Engineer: The target is a HutD domain protein from Bacteriovorax sp. BSW11_IV: MPWKNGGGTTREIFRYPETGEWNFRISIAQVNQSGPFSIFNGFMRHLLLLTGKGMVLHSETGDYIMDTPLVPYTFSGEISIDAELISGPNTDFNVFWNQALYECSIEVIDNPIEKNIVLGASEFCYIYTVADDQCLCLNDIAQEIEIKANSIFIHLKTIS

The starting minibinder is: MESKYRILREIERGGRYTLYIYDKRTRRPVITLHQLSDPTLEEAEAMYFELERLERALEERES

The two are predicted to dock like this:
Amino acid sequence: MPWKNGGGTTREIFRYPETGEWNFRISIAQVNQSGPFSIFNGFMRHLLLLTGKGMVLHSETGDYIMDTPLVPYTFSGEISIDAELISGPNTDFNVFWNQALYECSIEVIDNPIEKNIVLGASEFCYIYTVADDQCLCLNDIAQEIEIKANSIFIHLKTIS
Amino acid sequence: MESKYRILREIERGGRYTLYIYDKRTRRPVITLHQLSDPTLEEAEAMYFELERLERALEERES
């Protein structure tokens, strides 16, 4: 979906709830121009570079230099960010979650592994494999999962 | 002994291809695999084989 300012596009991988105001969202953005990020009050985010030379994220508390693919940055969606592209367009991987409702962690899997994943009914796992452009979603299971190289592992747990 | 799981397919708007391992008891998916770009026939077949392996492993772990 194109942004209104023409600076990029967003492709949504997953959202919850499916309709209305979401509280958890996974997306891939193409960022074509330097500019401000939107503010997401009440949310935390994970952000990773997927392709391109990267960007510098300027904030009130300092800069994040995002120039290496698959290195996660975690910060509040409430902070003001102005993105400066280093050289040309980028794609990045985004996870947003309502911090009052969920705990969310991220791990990058560099090499293939078999991982024993055990999830209750209030826990979810999302595994995005970059090379395949595939997302595996898991809930309420105990299963050994073969995870390919260069995958992004996300664990989401509802705060009870 | 009947399988507790079933694999279902869905082709979404915009060409997203989705396979589910569906738990017959709860009537909900426990494993979902999304291909976010249109798969070739070979890619779709590989996804299905992968889910069959996962379904078999689920059944073995519960038996």

Where do they meet?

Analyst: The binder's third strand pairs with the target strand carrying Cys135, Cys137 and Asn139. Its second strand reaches the target's Glu12 and Ile13, and its helix lies against the target's Ala142 and Gln143. These structures and all effects on binding are predictions, presumably reasonable, but not measurements.

Engineer: The binder's Leu33 packs against the target's Gln134 and Leu136, and its loop residue Leu36 against Ile13, Tyr128 and Asp133. What about histidine in place of Leu33 and methionine in place of Leu36?

Analyst: Predicted binding is much weaker, with no reliable pose. Either mutation could be disturbing hydrophobic packing.

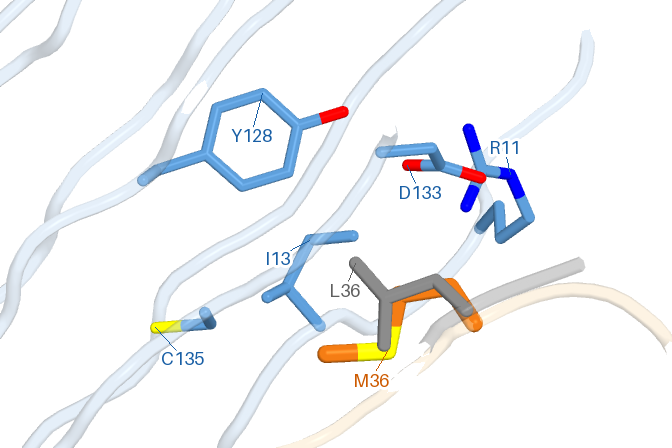
Methionine in place of Leu36 near Ile13 and Tyr128, with the old side chain gray, the new orange and target residues blue. Only one of the repeated predictions is pictured each time, with dashes for its possible hydrogen bonds; only those that persist from model to model count as bonds in the text.

Engineer: And phenylalanine in place of Leu33 alone, against that same pair?

Analyst: Predicted binding is stronger, making this the current lead. The ring keeps the target's Gln134 and Leu136 as partners and may cover them more fully.

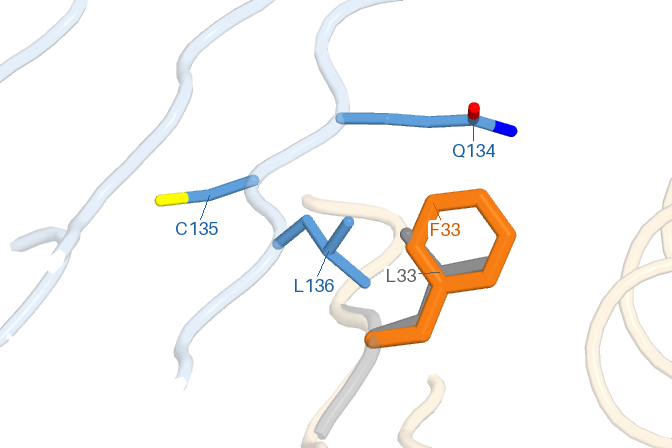
Phenylalanine in place of Leu33, beside the target's Gln134 and Leu136.

Engineer: On the helix, Leu54 touches the target's Gln143, and Arg61 hydrogen-bonds to the backbone of its Ala142. What about phenylalanine in place of Leu54 and glutamate in place of Arg61?

Analyst: The calculation strongly disfavors this design. Phe54 reaches the target's Leu136 and Ile145, but Glu61 only grazes Ala142 and Gln143, and the binder's Ile31 loses the target's Ile141. Glutamate cannot donate arginine's hydrogen bond, which may contribute.

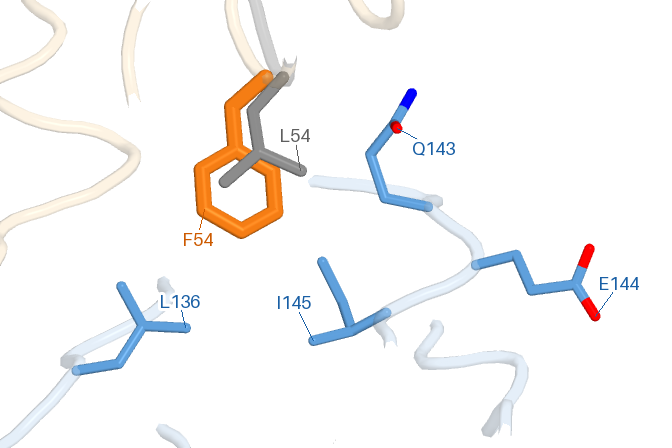
Phenylalanine in place of Leu54, near the target's Leu136 and Ile145.

Engineer: Loop residue Ser37 brushes the target's Asp133, while Leu58 rests on its Ile141 and Gln143. Suppose we put glutamine in place of Ser37 and phenylalanine in place of Leu58?

Analyst: Predicted binding is greatly reduced, and the binder's placement becomes uncertain. Both side chains grow, so crowding is possible.

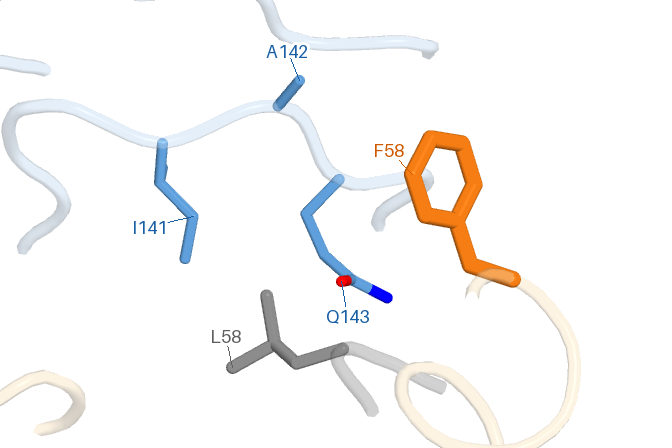
Phenylalanine in place of Leu58, overlaid on the earlier pose near the target's Ile141 and Gln143.

Engineer: His34 pairs with the target's Cys135 through the backbone, and Gln35 skims its Asp132 to Gln134. What about glutamate in place of His34 and lysine in place of Gln35?

Analyst: Predicted binding is improved, and this becomes the current lead. Glu34 keeps the pairing, while Lys35 hydrogen-bonds to the target's Asp132 backbone and packs against Gln134. The binder's Ser37 and Met47 gain contacts with Asp133 and Gln134 respectively, though Ile31 loses Ile141. Lysine plausibly suits this acidic stretch, but the mutations share the credit.

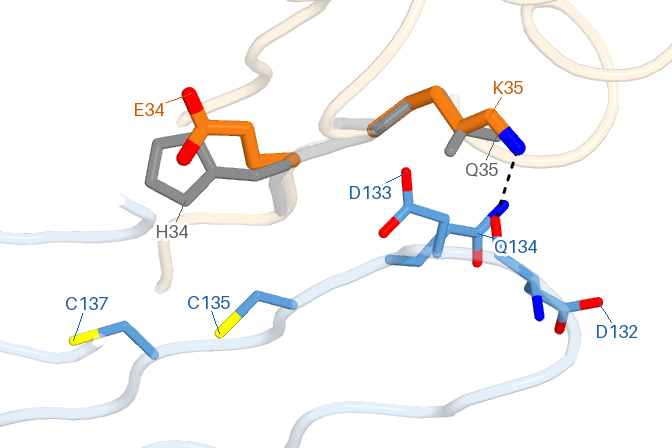
Glutamate in place of His34 and lysine in place of Gln35, along the target's Asp132 to Cys135.

Engineer: What about methionine in place of Leu54, which touches the target's Gln143?

Analyst: Predicted binding is essentially unchanged, so leucine stays. Met54 packs against the target's Leu136 and makes a backbone hydrogen bond with Gln143. A flexible hydrophobic chain seems an adequate substitute.

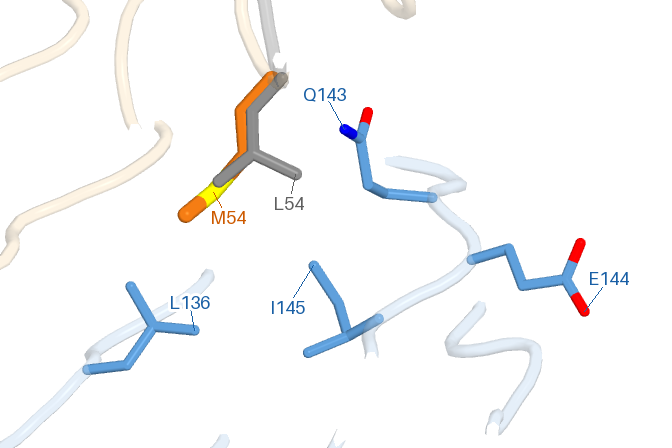
Methionine in place of Leu54, near the target's Leu136 and Gln143.

Engineer: Phe33 covers the target's Gln134 and Leu136, whereas helix residue Ala44 has no lasting contact. And leucine in place of Phe33, with lysine in place of Ala44?

Analyst: The calculation shows no real preference, and the current lead stays. Leu33 retains only Leu136, and Lys44 finds no steady partner. The ring may matter less in this background.

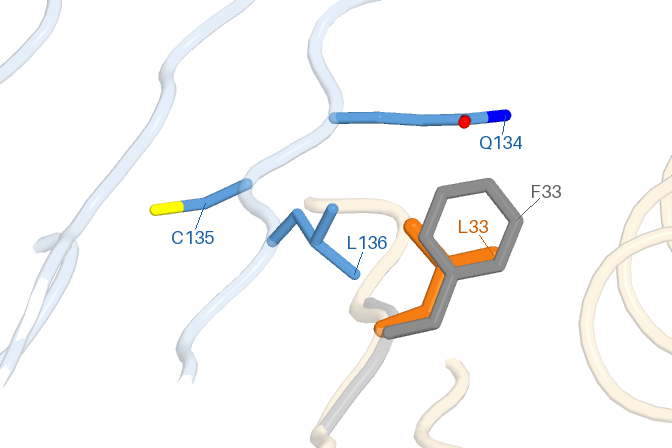
Leucine in place of Phe33, beside the target's Gln134 and Leu136.

Engineer: Arg16 hydrogen-bonds to the target's backbone at Glu12 and Ile13, and leans on Ile13. What does phenylalanine in place of Arg16 do?

Analyst: It makes predicted binding far weaker and leaves no credible pose. The ring has no hydrogen-bond donors, so an anchor is probably lost.

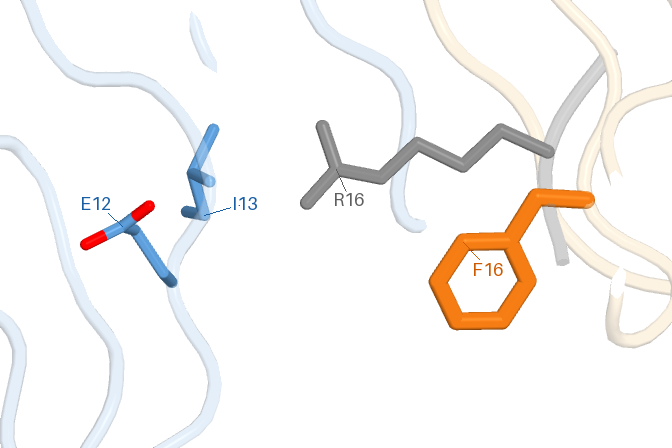
Phenylalanine in place of Arg16, overlaid on the earlier pose by the target's Glu12 and Ile13.

Engineer: Ile31 packs against the target's Leu138, and Arg61 holds its Ala142. How about valine in place of Ile31 and tyrosine in place of Arg61?

Analyst: This pair is heavily disfavored by the calculation, which cannot place the binder with confidence. Shorter reach toward Leu138 or loss of arginine's hydrogen bond could be responsible.

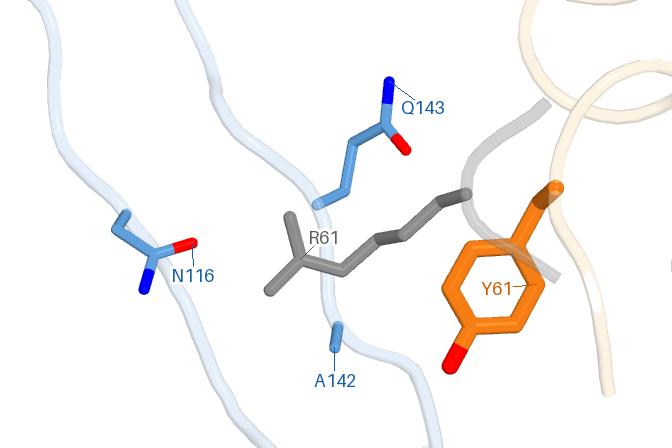
Tyrosine in place of Arg61, overlaid on the earlier pose near the target's Ala142 and Gln143.

Engineer: Leu36 sits against the target's Ile13, Tyr128 and Asp133, while Ala57 hardly reaches its Gln143. What about aspartate in place of Leu36 and threonine in place of Ala57?

Analyst: Predicted binding is sharply reduced, with no dependable pose. I suspect the aspartate, which would bring negative charge into a hydrophobic patch beside Asp133, though it is not isolated.

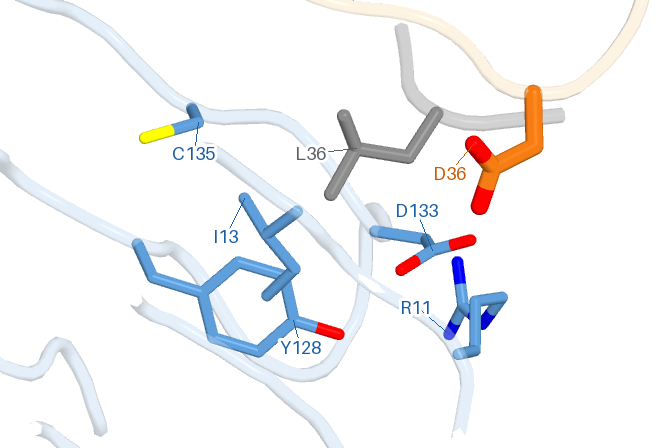
Aspartate in place of Leu36, overlaid on the earlier pose by the target's Ile13, Tyr128 and Asp133.

Engineer: Arg16 and Arg61 both hydrogen-bond to target backbone. What happens with glutamate in place of Arg16 and phenylalanine in place of Arg61?

Analyst: Predicted binding is much weaker, and no convincing complex emerges. Neither replacement can donate those bonds, a likely cause.

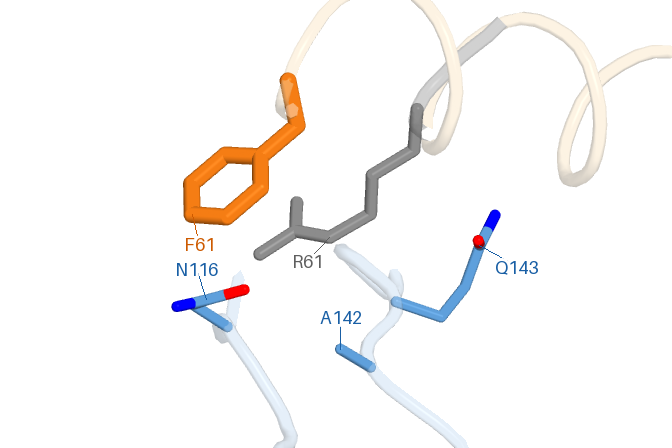
Phenylalanine in place of Arg61, overlaid on the earlier pose near the target's Ala142 and Gln143.

Engineer: Loop residues Lys4 and Thr26 make no steady target contact. What about arginine in place of Lys4 and lysine in place of Thr26?

Analyst: The calculation favors this design, which becomes the current lead. Lys26 forms a salt bridge with the target's Asp140 and hydrogen-bonds to its backbone, while the binder's Leu54 gains the target's Ile145. Arg4 stays clear of the target, so lysine is the likelier contributor.

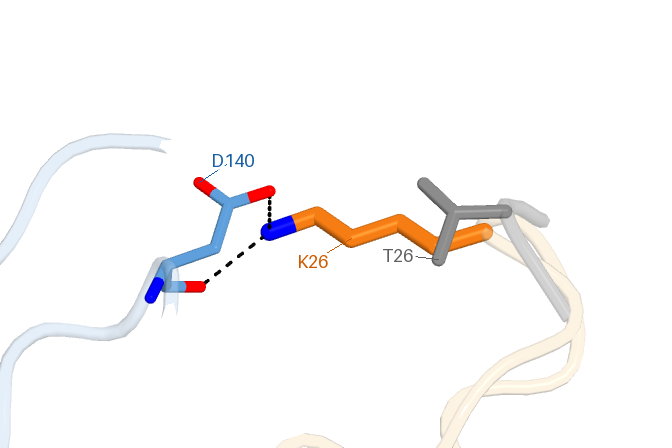
Lysine in place of Thr26, beside the target's Asp140.

Engineer: Leu54 now touches the target's Gln143 and Ile145, with Arg61 still on Ala142. And phenylalanine in place of Leu54, with isoleucine in place of Arg61?

Analyst: Predicted binding is greatly reduced. The pose shifts, neither new residue keeps a steady contact, and the binder's Leu58 leaves Gln143. Added bulk or the missing hydrogen bond may dislodge the helix.

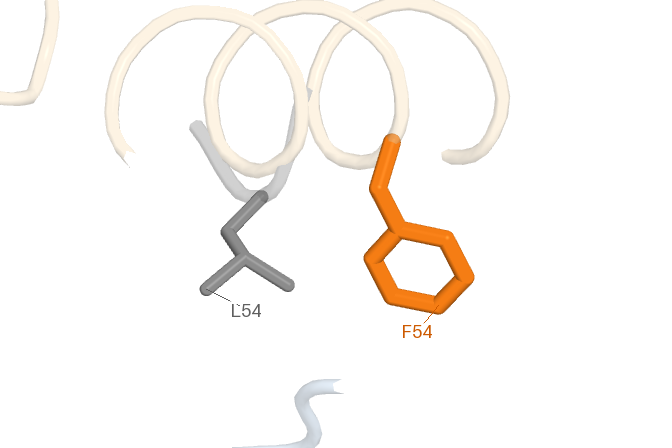
Phenylalanine in place of Leu54, with the old binder overlaid on the new pose and no target residue close enough to draw.

Engineer: What about glutamine in place of Leu36, against the target's Ile13, Tyr128 and Asp133?

Analyst: Predicted binding is weaker. Gln36 keeps Ile13 and the backbone bond to Asp133 but loses Tyr128, suggesting that an amide suits this patch less well than leucine.

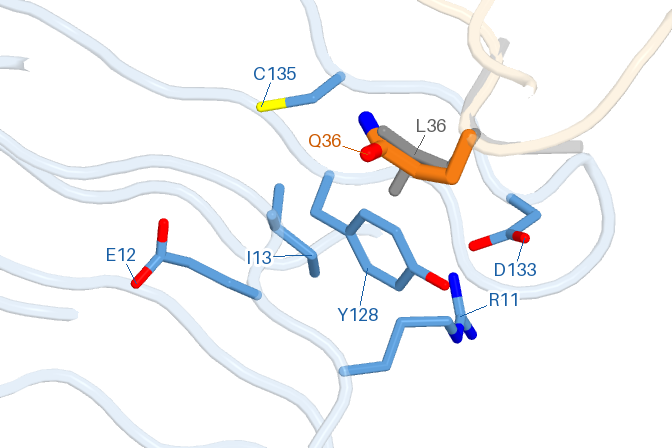
Glutamine in place of Leu36, near the target's Ile13, Tyr128 and Asp133.

Engineer: Lys26 pairs with the target's Asp140, and Leu54 meets its Gln143 and Ile145. Suppose we put histidine in place of both?

Analyst: The calculation strongly disfavors that. The binder moves, leaving His26 only grazing Asp140 and His54 only grazing Gln143. Shorter and mostly neutral, histidine probably replaces lysine poorly, and it is more polar than leucine.

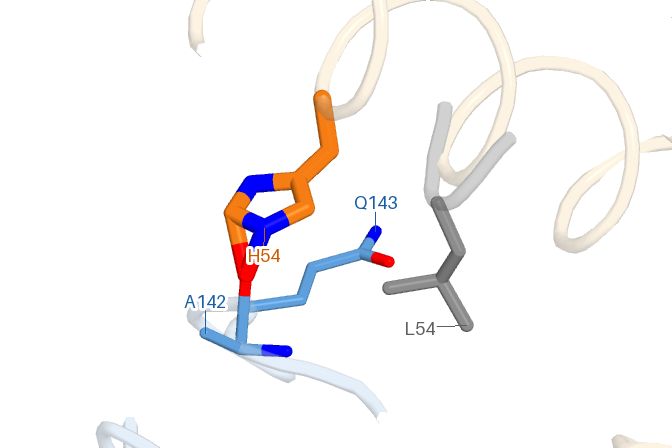
Histidine in place of Leu54 near the target's Ala142 and Gln143, with the old binder overlaid on the new pose.

Engineer: Thr32 pairs with the target's Cys137 backbone, and Phe33 covers its Gln134 and Leu136. What about isoleucine in place of Thr32 and leucine in place of Phe33?

Analyst: Predicted binding is about the same, so neither is kept. Ile32 preserves the pairing and adds the target's Phe14, and the binder's Leu36 gains a backbone hydrogen bond with Arg11. But Leu33 loses Gln134 and Arg16 loses Ile13, so the changes may cancel.

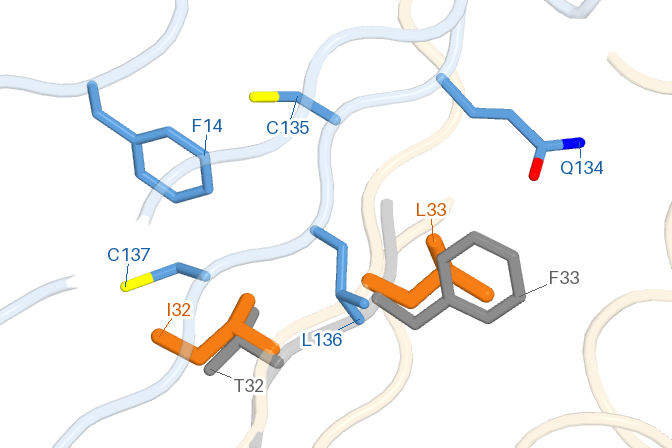
Isoleucine in place of Thr32 and leucine in place of Phe33, near the target's Phe14 and Leu136.

Engineer: Leu36 occupies the target's Ile13 and Tyr128 patch, and Leu58 rests on its Ile141 and Gln143. How does phenylalanine in place of each fare?

Analyst: Predicted binding is far weaker. Both rings keep the old partners, and Phe36 adds the target's Gln134 and Cys135. The binder's Ile31 and Arg61 also gain contacts, although Arg16 stops packing against Ile13. These contacts don't explain so large a drop.

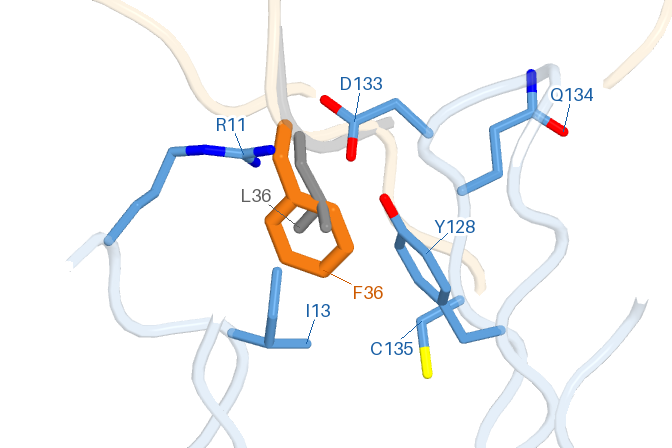
Phenylalanine in place of Leu36, among the target's Ile13, Tyr128, Gln134 and Cys135.

Engineer: And valine in place of Ala57, which just brushes the target's Gln143?

Analyst: Predicted binding is effectively unchanged, and alanine stays. Valine also only skims Gln143, so this position appears peripheral.

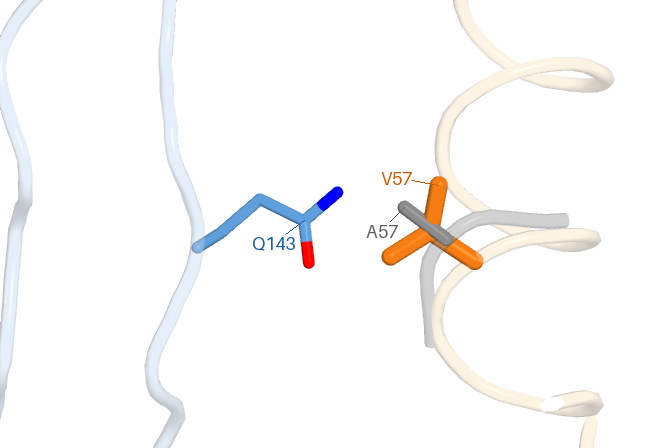
Valine in place of Ala57, near the target's Gln143.

Engineer: What about asparagine in place of Leu54, against the target's Gln143 and Ile145?

Analyst: It is strongly disfavored by the calculation. Asn54 scarcely reaches Gln143 and the pose shifts. The binder's strand picks up the target's Phe14 and Ile141, but Arg16 loses Glu12 and Ile13. A short polar side chain probably cannot seat the helix.

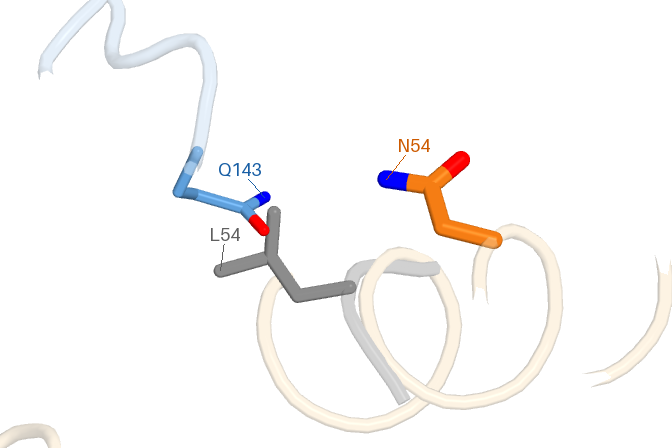
Asparagine in place of Leu54 near the target's Gln143, with the old binder overlaid on the new pose.

Engineer: Which design is best overall?

Analyst: The one carrying Arg4, Lys26, Phe33, Glu34 and Lys35. Its interface is confidently modelled, and predicted binding is much stronger than at the start. Its sequence is: MESRYRILREIERGGRYTLYIYDKRKRRPVITFEKLSDPTLEEAEAMYFELERLERALEERES

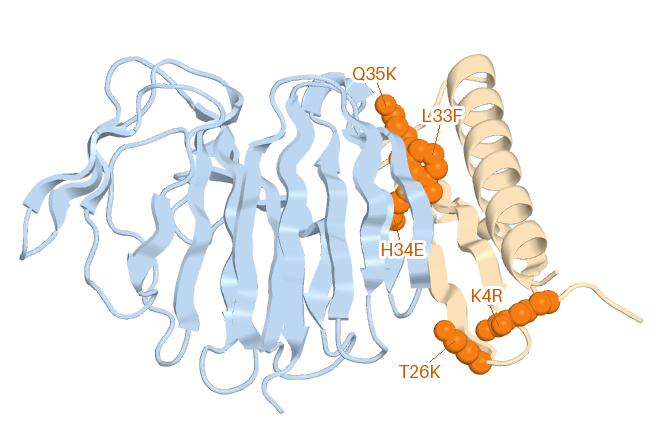
The final complex, with the target pale blue, the binder pale orange and the mutated side chains as orange spheres.

Engineer: What does this target want from a binder?

Analyst: The predictions favor a strand whose backbone, at binder positions 30, 32, 34 and 36, pairs with the target's Asn139, Cys137, Cys135 and Asp133. Hydrophobic side chains support it: Ile31 on the target's Leu138, phenylalanine or leucine at 33 on Leu136, and Leu36 on Ile13 and Tyr128. On the helix, they favor leucine or methionine at 54 and leucine at 58, near the target's Gln143.

Around that core, they favor long, positively charged hydrogen-bond donors: the binder's Arg16 at the target's Glu12 and Ile13, Lys26 at Asp140, Lys35 at Asp132 and Arg61 at Ala142. The evidence for the last three comes only from paired mutations.

They argue against removing Arg16 or putting polar residues at 36 or 54. Aromatic rings at 36, 54 and 58 also look unfavorable, even where they add contacts, though each appears only alongside another mutation.